User: An arginine on one helix of my target, the small subunit of anthranilate 1,2-dioxygenase, touches several side chains of a 65-residue minibinder.

Target: MTMTEISDTPALRARLRDFYDDYAYCLDEDRLEDWPGFFTEDCHYRVLSRENHDAGLPLGLIYCMNKNMLRDRVTALRETTMFEPRSLRHFISGVRVLEVQGDHIVAQANFAVMESLSDREPTLNMVGRYLDVLRATPEGLAFSRRDCVYDNYRVRTSLIVPI

Starting binder: MTLKEMVLIYKAIIDPIYGDSDSELVRRFYKSVDDVMKAKTDREESVAFQKTEIYYNRLIDLANQ

How do they meet?

Reply: That is the target's Arg73. The binder's third helix lies against it and reaches a neighboring strand and loops, with the first two helices adding contacts. All structures here, and all judgments of whether a mutation helps binding, are computed rather than measured.

User: Take the starting binder as the baseline. In its third helix, Arg43 forms a salt bridge with the target's Asp72, and Tyr55 rests on target Thr80. True or false: R43Q/Y55A changes predicted binding very little.

Reply: False; it deteriorates. Gln43 only grazes Asp72, and Ala55 has no lasting partner. Either loss could be responsible.

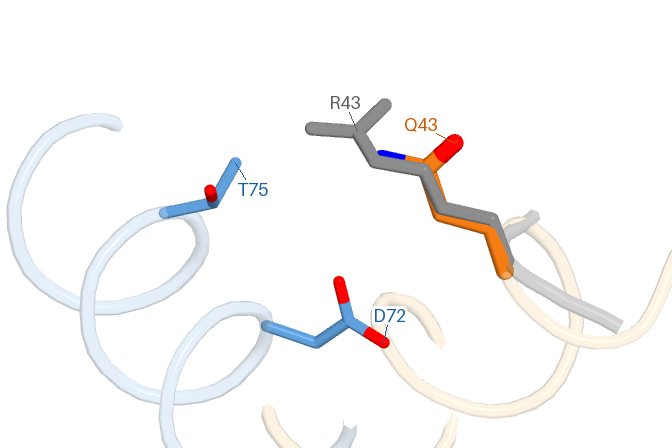
R43Q near target Asp72 and Thr75, with the old side chain gray, the new one orange and target residues blue. These views use one predicted model apiece and draw its polar contacts as dashes; the description keeps to bonds found in a majority of the models.

User: Binder Gln50 touches the target's Asp72 and hydrogen-bonds to Arg73, while binder Arg58 meets target Phe83 and Ser158. How would you classify the effect of Q50N/R58M?

Reply: Predicted binding decreases. Asn50 trades the Arg73 hydrogen bond for one to the target's Met69 backbone, and Met58 lies against target Met82, Phe83 and Ile160. Their effects cannot be separated here.

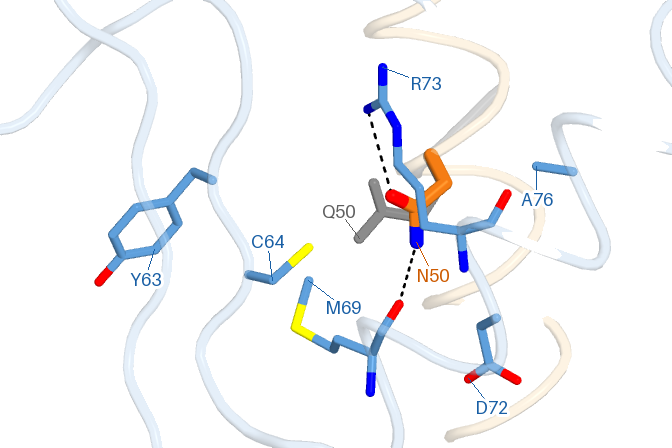
Q50N beside target Met69, Asp72 and Arg73.

User: Glu24, in the binder's second helix, leans on target Met82. Does the E24D variant hold on more tightly?

Reply: Seemingly not; its predicted grip stays similar. The shorter aspartate hardly reaches Met82, suggesting a minor contact. The baseline stays.

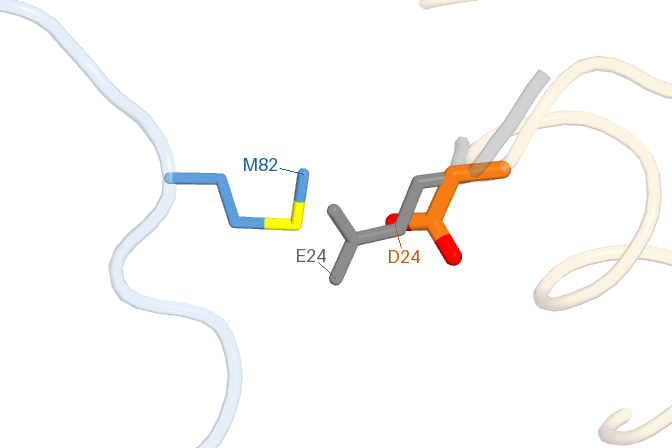
E24D beside target Met82.

User: Binder Ile54 sits among the target's Arg73, Ala76, Leu77 and Phe83. True or false: changing it along with Glu24, in E24A/I54V, would favor binding.

Reply: False; the predictions strongly disfavor it. Ala24 loses Met82, and Val54 keeps only Phe83. An underfilled hydrophobic pocket is a plausible cause, though valine is not tested alone.

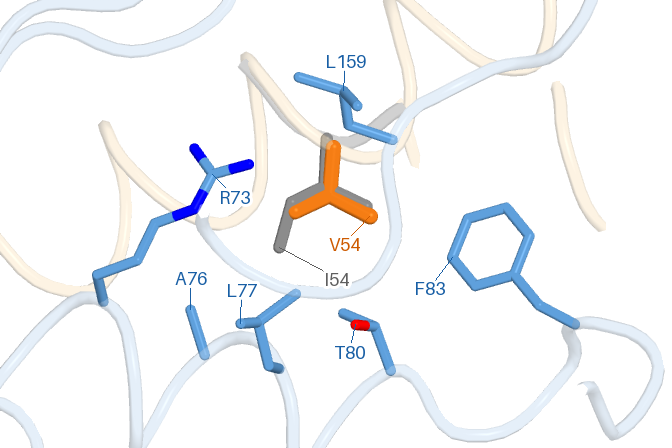
I54V among target Arg73, Ala76, Leu77 and Phe83.

User: Binder Glu53 forms a salt bridge with the target's Arg73, touches Leu61 and Ile62, and hydrogen-bonds to the Tyr63 backbone. What's the outcome of E53Y?

Reply: A predicted reduction. Tyrosine packs and hydrogen-bonds along target Gly60, Leu61 and Ile62, but apparently this cannot replace the charge pairing and the Tyr63 bond.

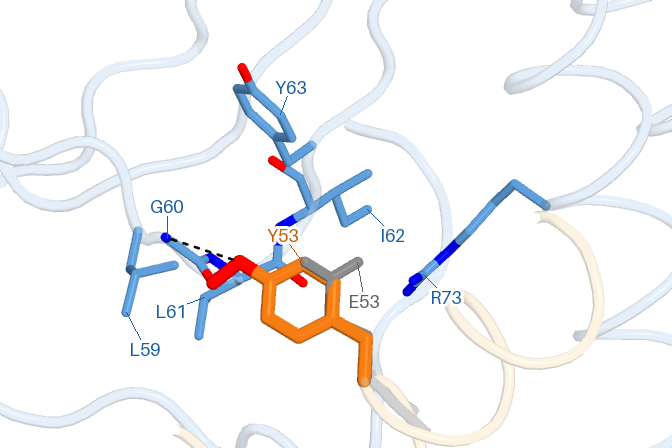
E53Y near target Gly60, Leu61, Ile62, Tyr63 and Arg73.

User: Back to binder Tyr55, on target Thr80. True or false: Y55Q changes predicted binding very little.

Reply: False; it weakens. Glutamine finds no stable contact, so the ring's broad surface probably matters.

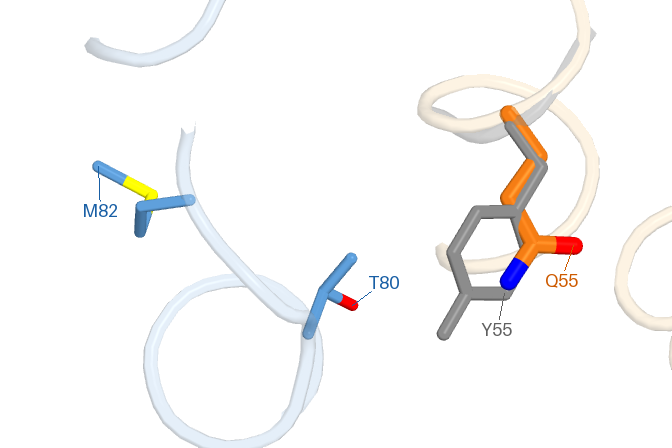
Y55Q near target Thr80 and Met82.

User: Binder Gln50 bonds to the target's Arg73, and binder Asn57 to the target's Leu61 backbone. Does Q50D/N57S increase, decrease or preserve binding?

Reply: Predicted binding decreases sharply, and no reliable bound arrangement emerges. Aspartate might repel target Asp72 and serine might fall short of the strand, but both are guesses.

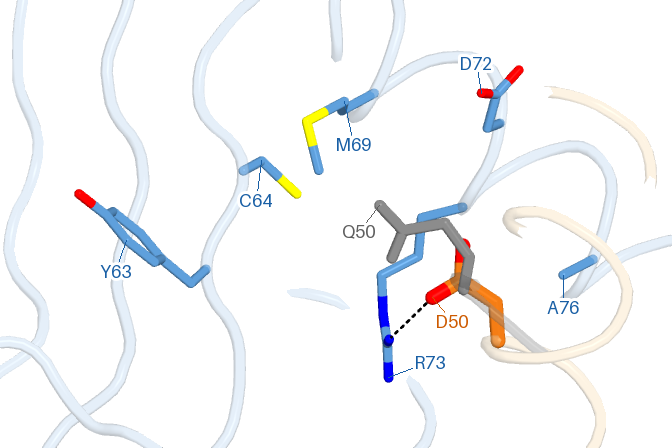
Q50D near target Asp72 and Arg73.

User: Asp61, late in the binder's third helix, touches the target's Arg156 and Thr157, bonding to the latter's backbone. Does D61F hold on more tightly?

Reply: Seemingly yes, by prediction, and it becomes the baseline. Phenylalanine gives up the hydrogen bond but covers target Arg156, Thr157 and Ser158, likely burying more of that loop. Binder Leu3 and Phe49 also gain target Tyr63, and binder Ile9 gains target Leu59.

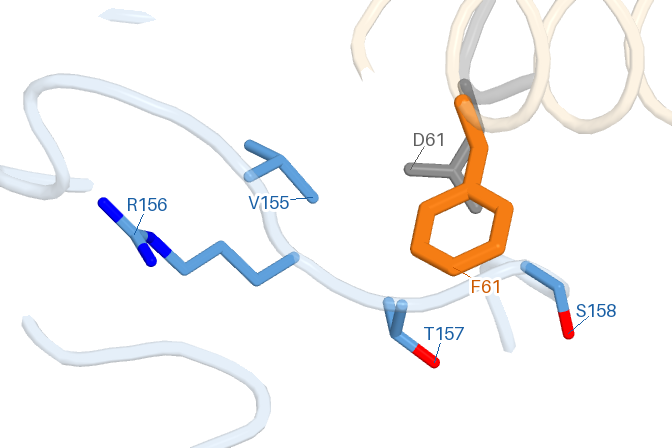
D61F against target Arg156, Thr157 and Ser158.

User: With binder Phe61 on that loop, true or false: F61K would favor binding.

Reply: False; it is predicted to disfavor it. Lysine touches target Val155 and Arg156, bonding to the latter's backbone, but leaves Thr157 and Ser158. Binder Leu3 and Ile9 lose contacts too. A flexible positive chain probably suits this arginine-bearing loop less than a ring does.

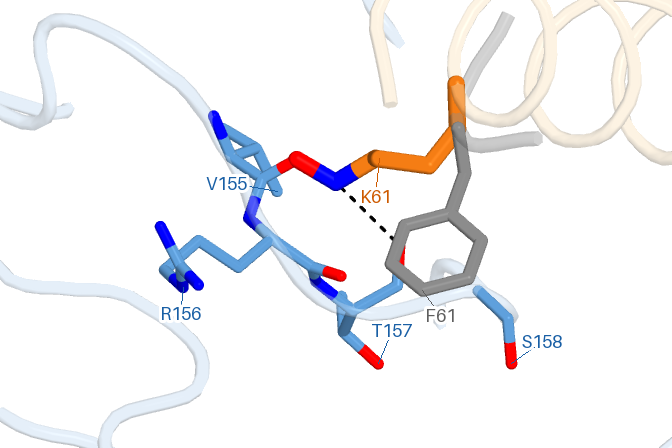
F61K near target Val155, Arg156, Thr157 and Ser158.

User: Arg28, in the binder's second helix, lies against target Met82. What's the outcome of R28M?

Reply: No meaningful predicted shift, so the baseline stands. Methionine only brushes Met82, another contact that seems dispensable.

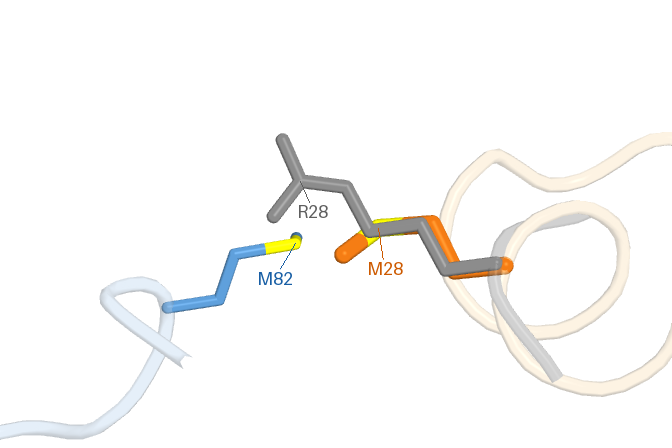
R28M beside target Met82.

User: Binder Glu53 pairs with target Arg73, and binder Phe61 covers the target's Arg156 loop. True or false: E53W/F61T changes predicted binding very little.

Reply: False; it falls steeply. Trp53 lies along target Gly60, Leu61 and Ile62 without the salt bridge or Tyr63 bond, while Thr61 contacts only target Thr157. Both losses may contribute.

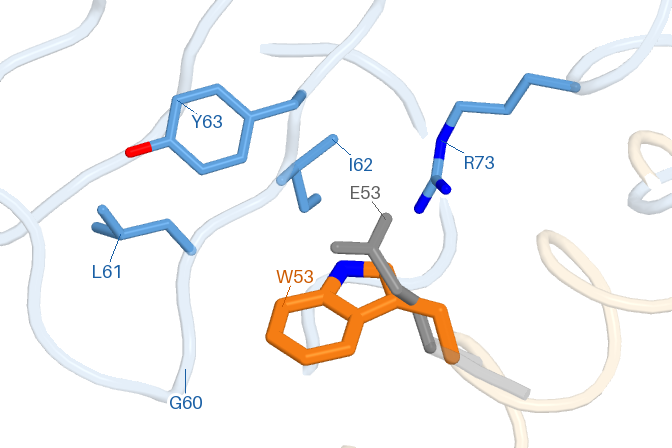
E53W near target Gly60, Leu61, Ile62, Tyr63 and Arg73.

User: Met6, in the binder's first helix, touches target Leu59 and Tyr63. Binder Gln50 touches target Asp72 and now bonds to both Arg73 and the Tyr63 backbone. How would you classify M6R/Q50N?

Reply: Predicted binding increases, making this the baseline. Arg6 keeps Tyr63 and hydrogen-bonds to the target's Pro58 backbone, while Asn50 bonds to target Arg73 and the Met69 backbone. These bonds may help, but neither mutation earns sole credit, particularly as Q50N also appears in a variant that fares worse.

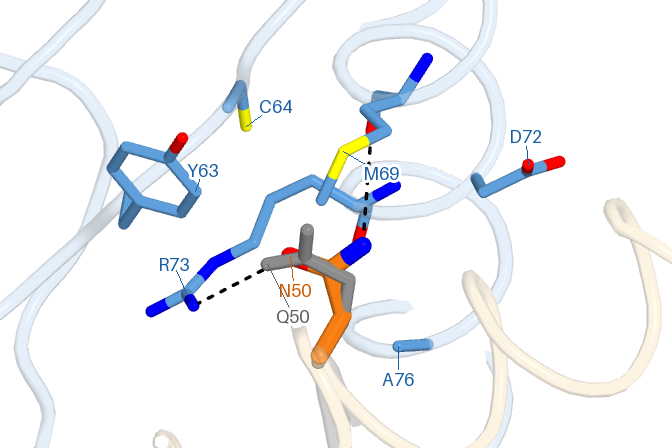
Q50N near target Tyr63, Met69, Asp72 and Arg73.

User: Tyr10, also in the binder's first helix, rests on target Leu59 and bonds to the Gly60 backbone. Does Y10W hold on more tightly?

Reply: Seemingly not; its predicted grip loosens greatly. Tryptophan keeps neither contact, and binder Leu3 and Phe49 lose target Tyr63. The bulkier ring, lacking a hydroxyl, may unsettle this edge of the interface.

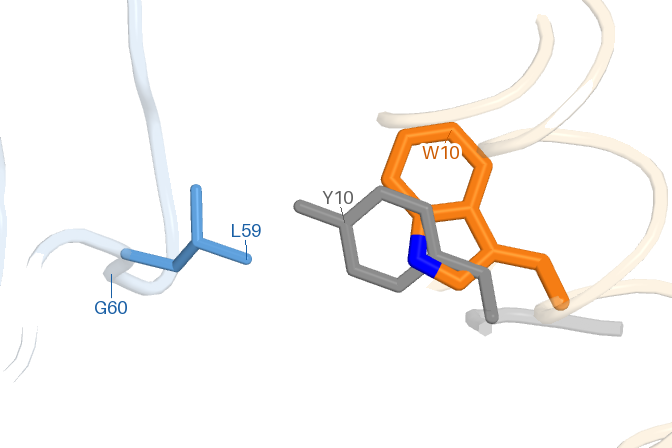
Y10W near target Leu59 and Gly60.

User: Val47, in the binder's third helix, touches target Asp72 and Thr75. True or false: V47L would favor binding.

Reply: True in the predictions, and it becomes the baseline. Leucine also reaches target Ala76, and binder Arg43 and Asn50 now pack against Asp72. The longer side chain probably fills the gap between the helices better, despite a couple of contacts lost elsewhere.

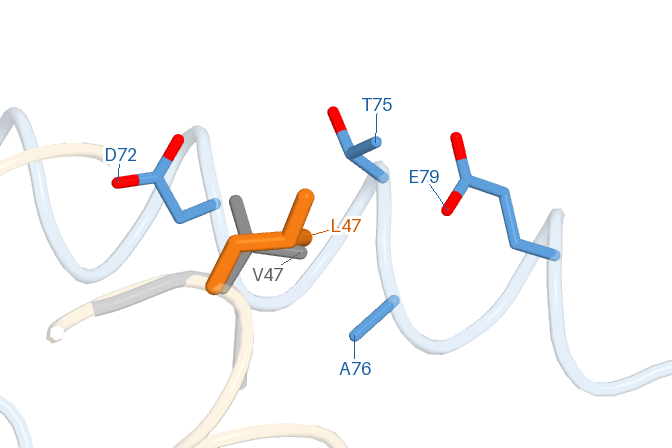
V47L against target Asp72, Thr75 and Ala76.

User: Binder Asn50 bonds to the target's Met69 backbone and Arg73. What's the outcome of N50R?

Reply: A large predicted reduction, with no dependable placement of the binder. A long, positive side chain could crowd and repel Arg73, though that is inference.

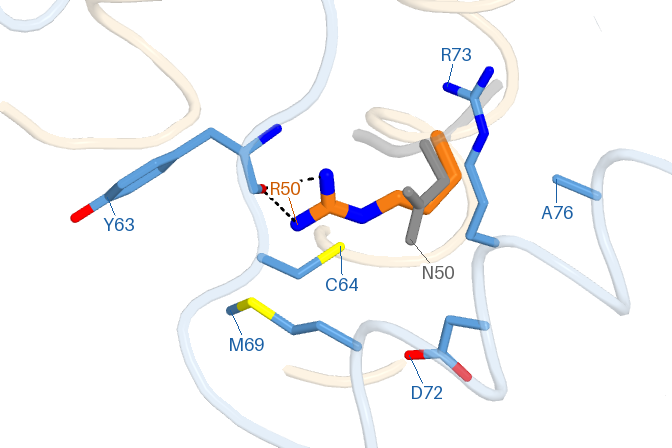
N50R near target Met69, Asp72 and Arg73.

User: Binder Arg28 touches target Met82, while Glu44, in the binder's third helix, has no regular partner. True or false: R28Q/E44K changes predicted binding very little.

Reply: True, and the baseline stays. Gln28 scarcely meets Met82 and Lys44 stays free, so both positions look peripheral.

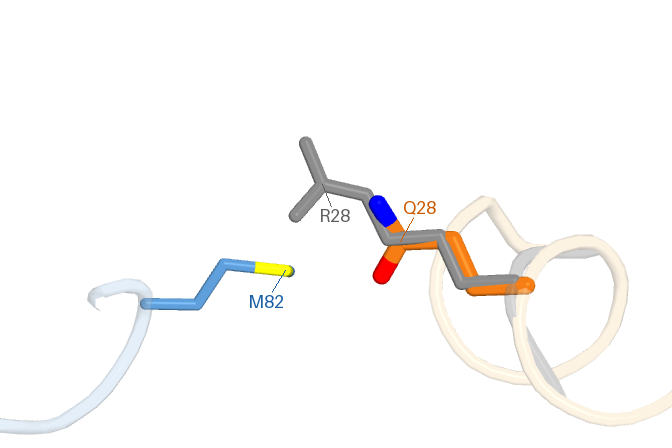
R28Q, from the double mutant, beside target Met82.

User: And R28Q alone, replacing the binder arginine on target Met82: is binding increased, decreased or unchanged?

Reply: Essentially unchanged in the prediction, so it is not kept. Again the Met82 contact fades at no apparent cost.

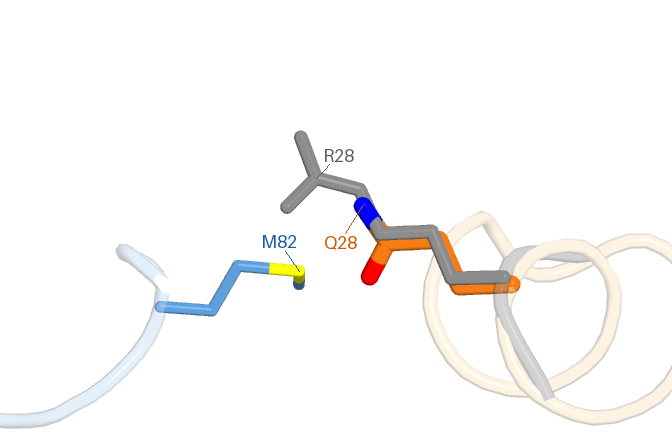
R28Q alone beside target Met82.

User: Which design comes out best?

Reply: The one carrying M6R/V47L/Q50N/D61F, with a confidently modelled interface and far better predicted binding than the start.

Its sequence: MTLKERVLIYKAIIDPIYGDSDSELVRRFYKSVDDVMKAKTDREESLAFNKTEIYYNRLIFLANQ

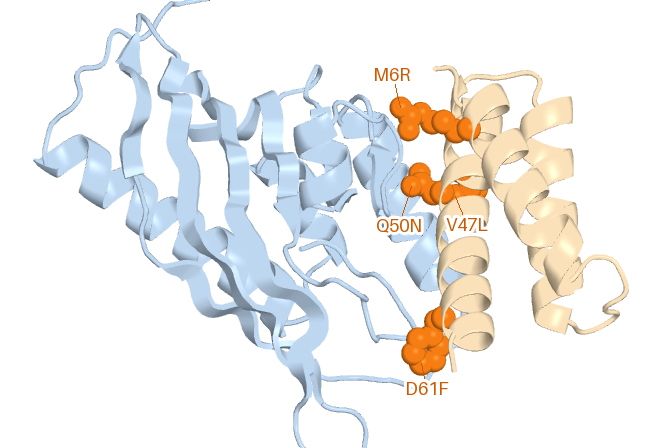
The whole final complex, with the target pale blue, the binder pale orange and the changed side chains as orange spheres.

User: What does this target want from a binder?

Reply: The predictions favor a helix that surrounds the target's Arg73, with glutamate at binder position 53 for the salt bridge, a neutral amide at 50 and, probably, isoleucine filling the pocket at 54. They also favor leucine at 47 against the target helix, tyrosine at 55 on target Thr80 and phenylalanine at 61 over the target's Arg156 loop. In the binder's first helix, tyrosine is preferred at 10, while arginine at 6 is supported only together with Asn50.

Binder positions 28 and 44 look tolerant, and 24 accepts aspartate. The predictions argue against aromatics at 53, arginine at 50, tryptophan at 10, glutamine at 55 and lysine at 61, and more tentatively against aspartate at 50 or shortening 43, 54 or 57.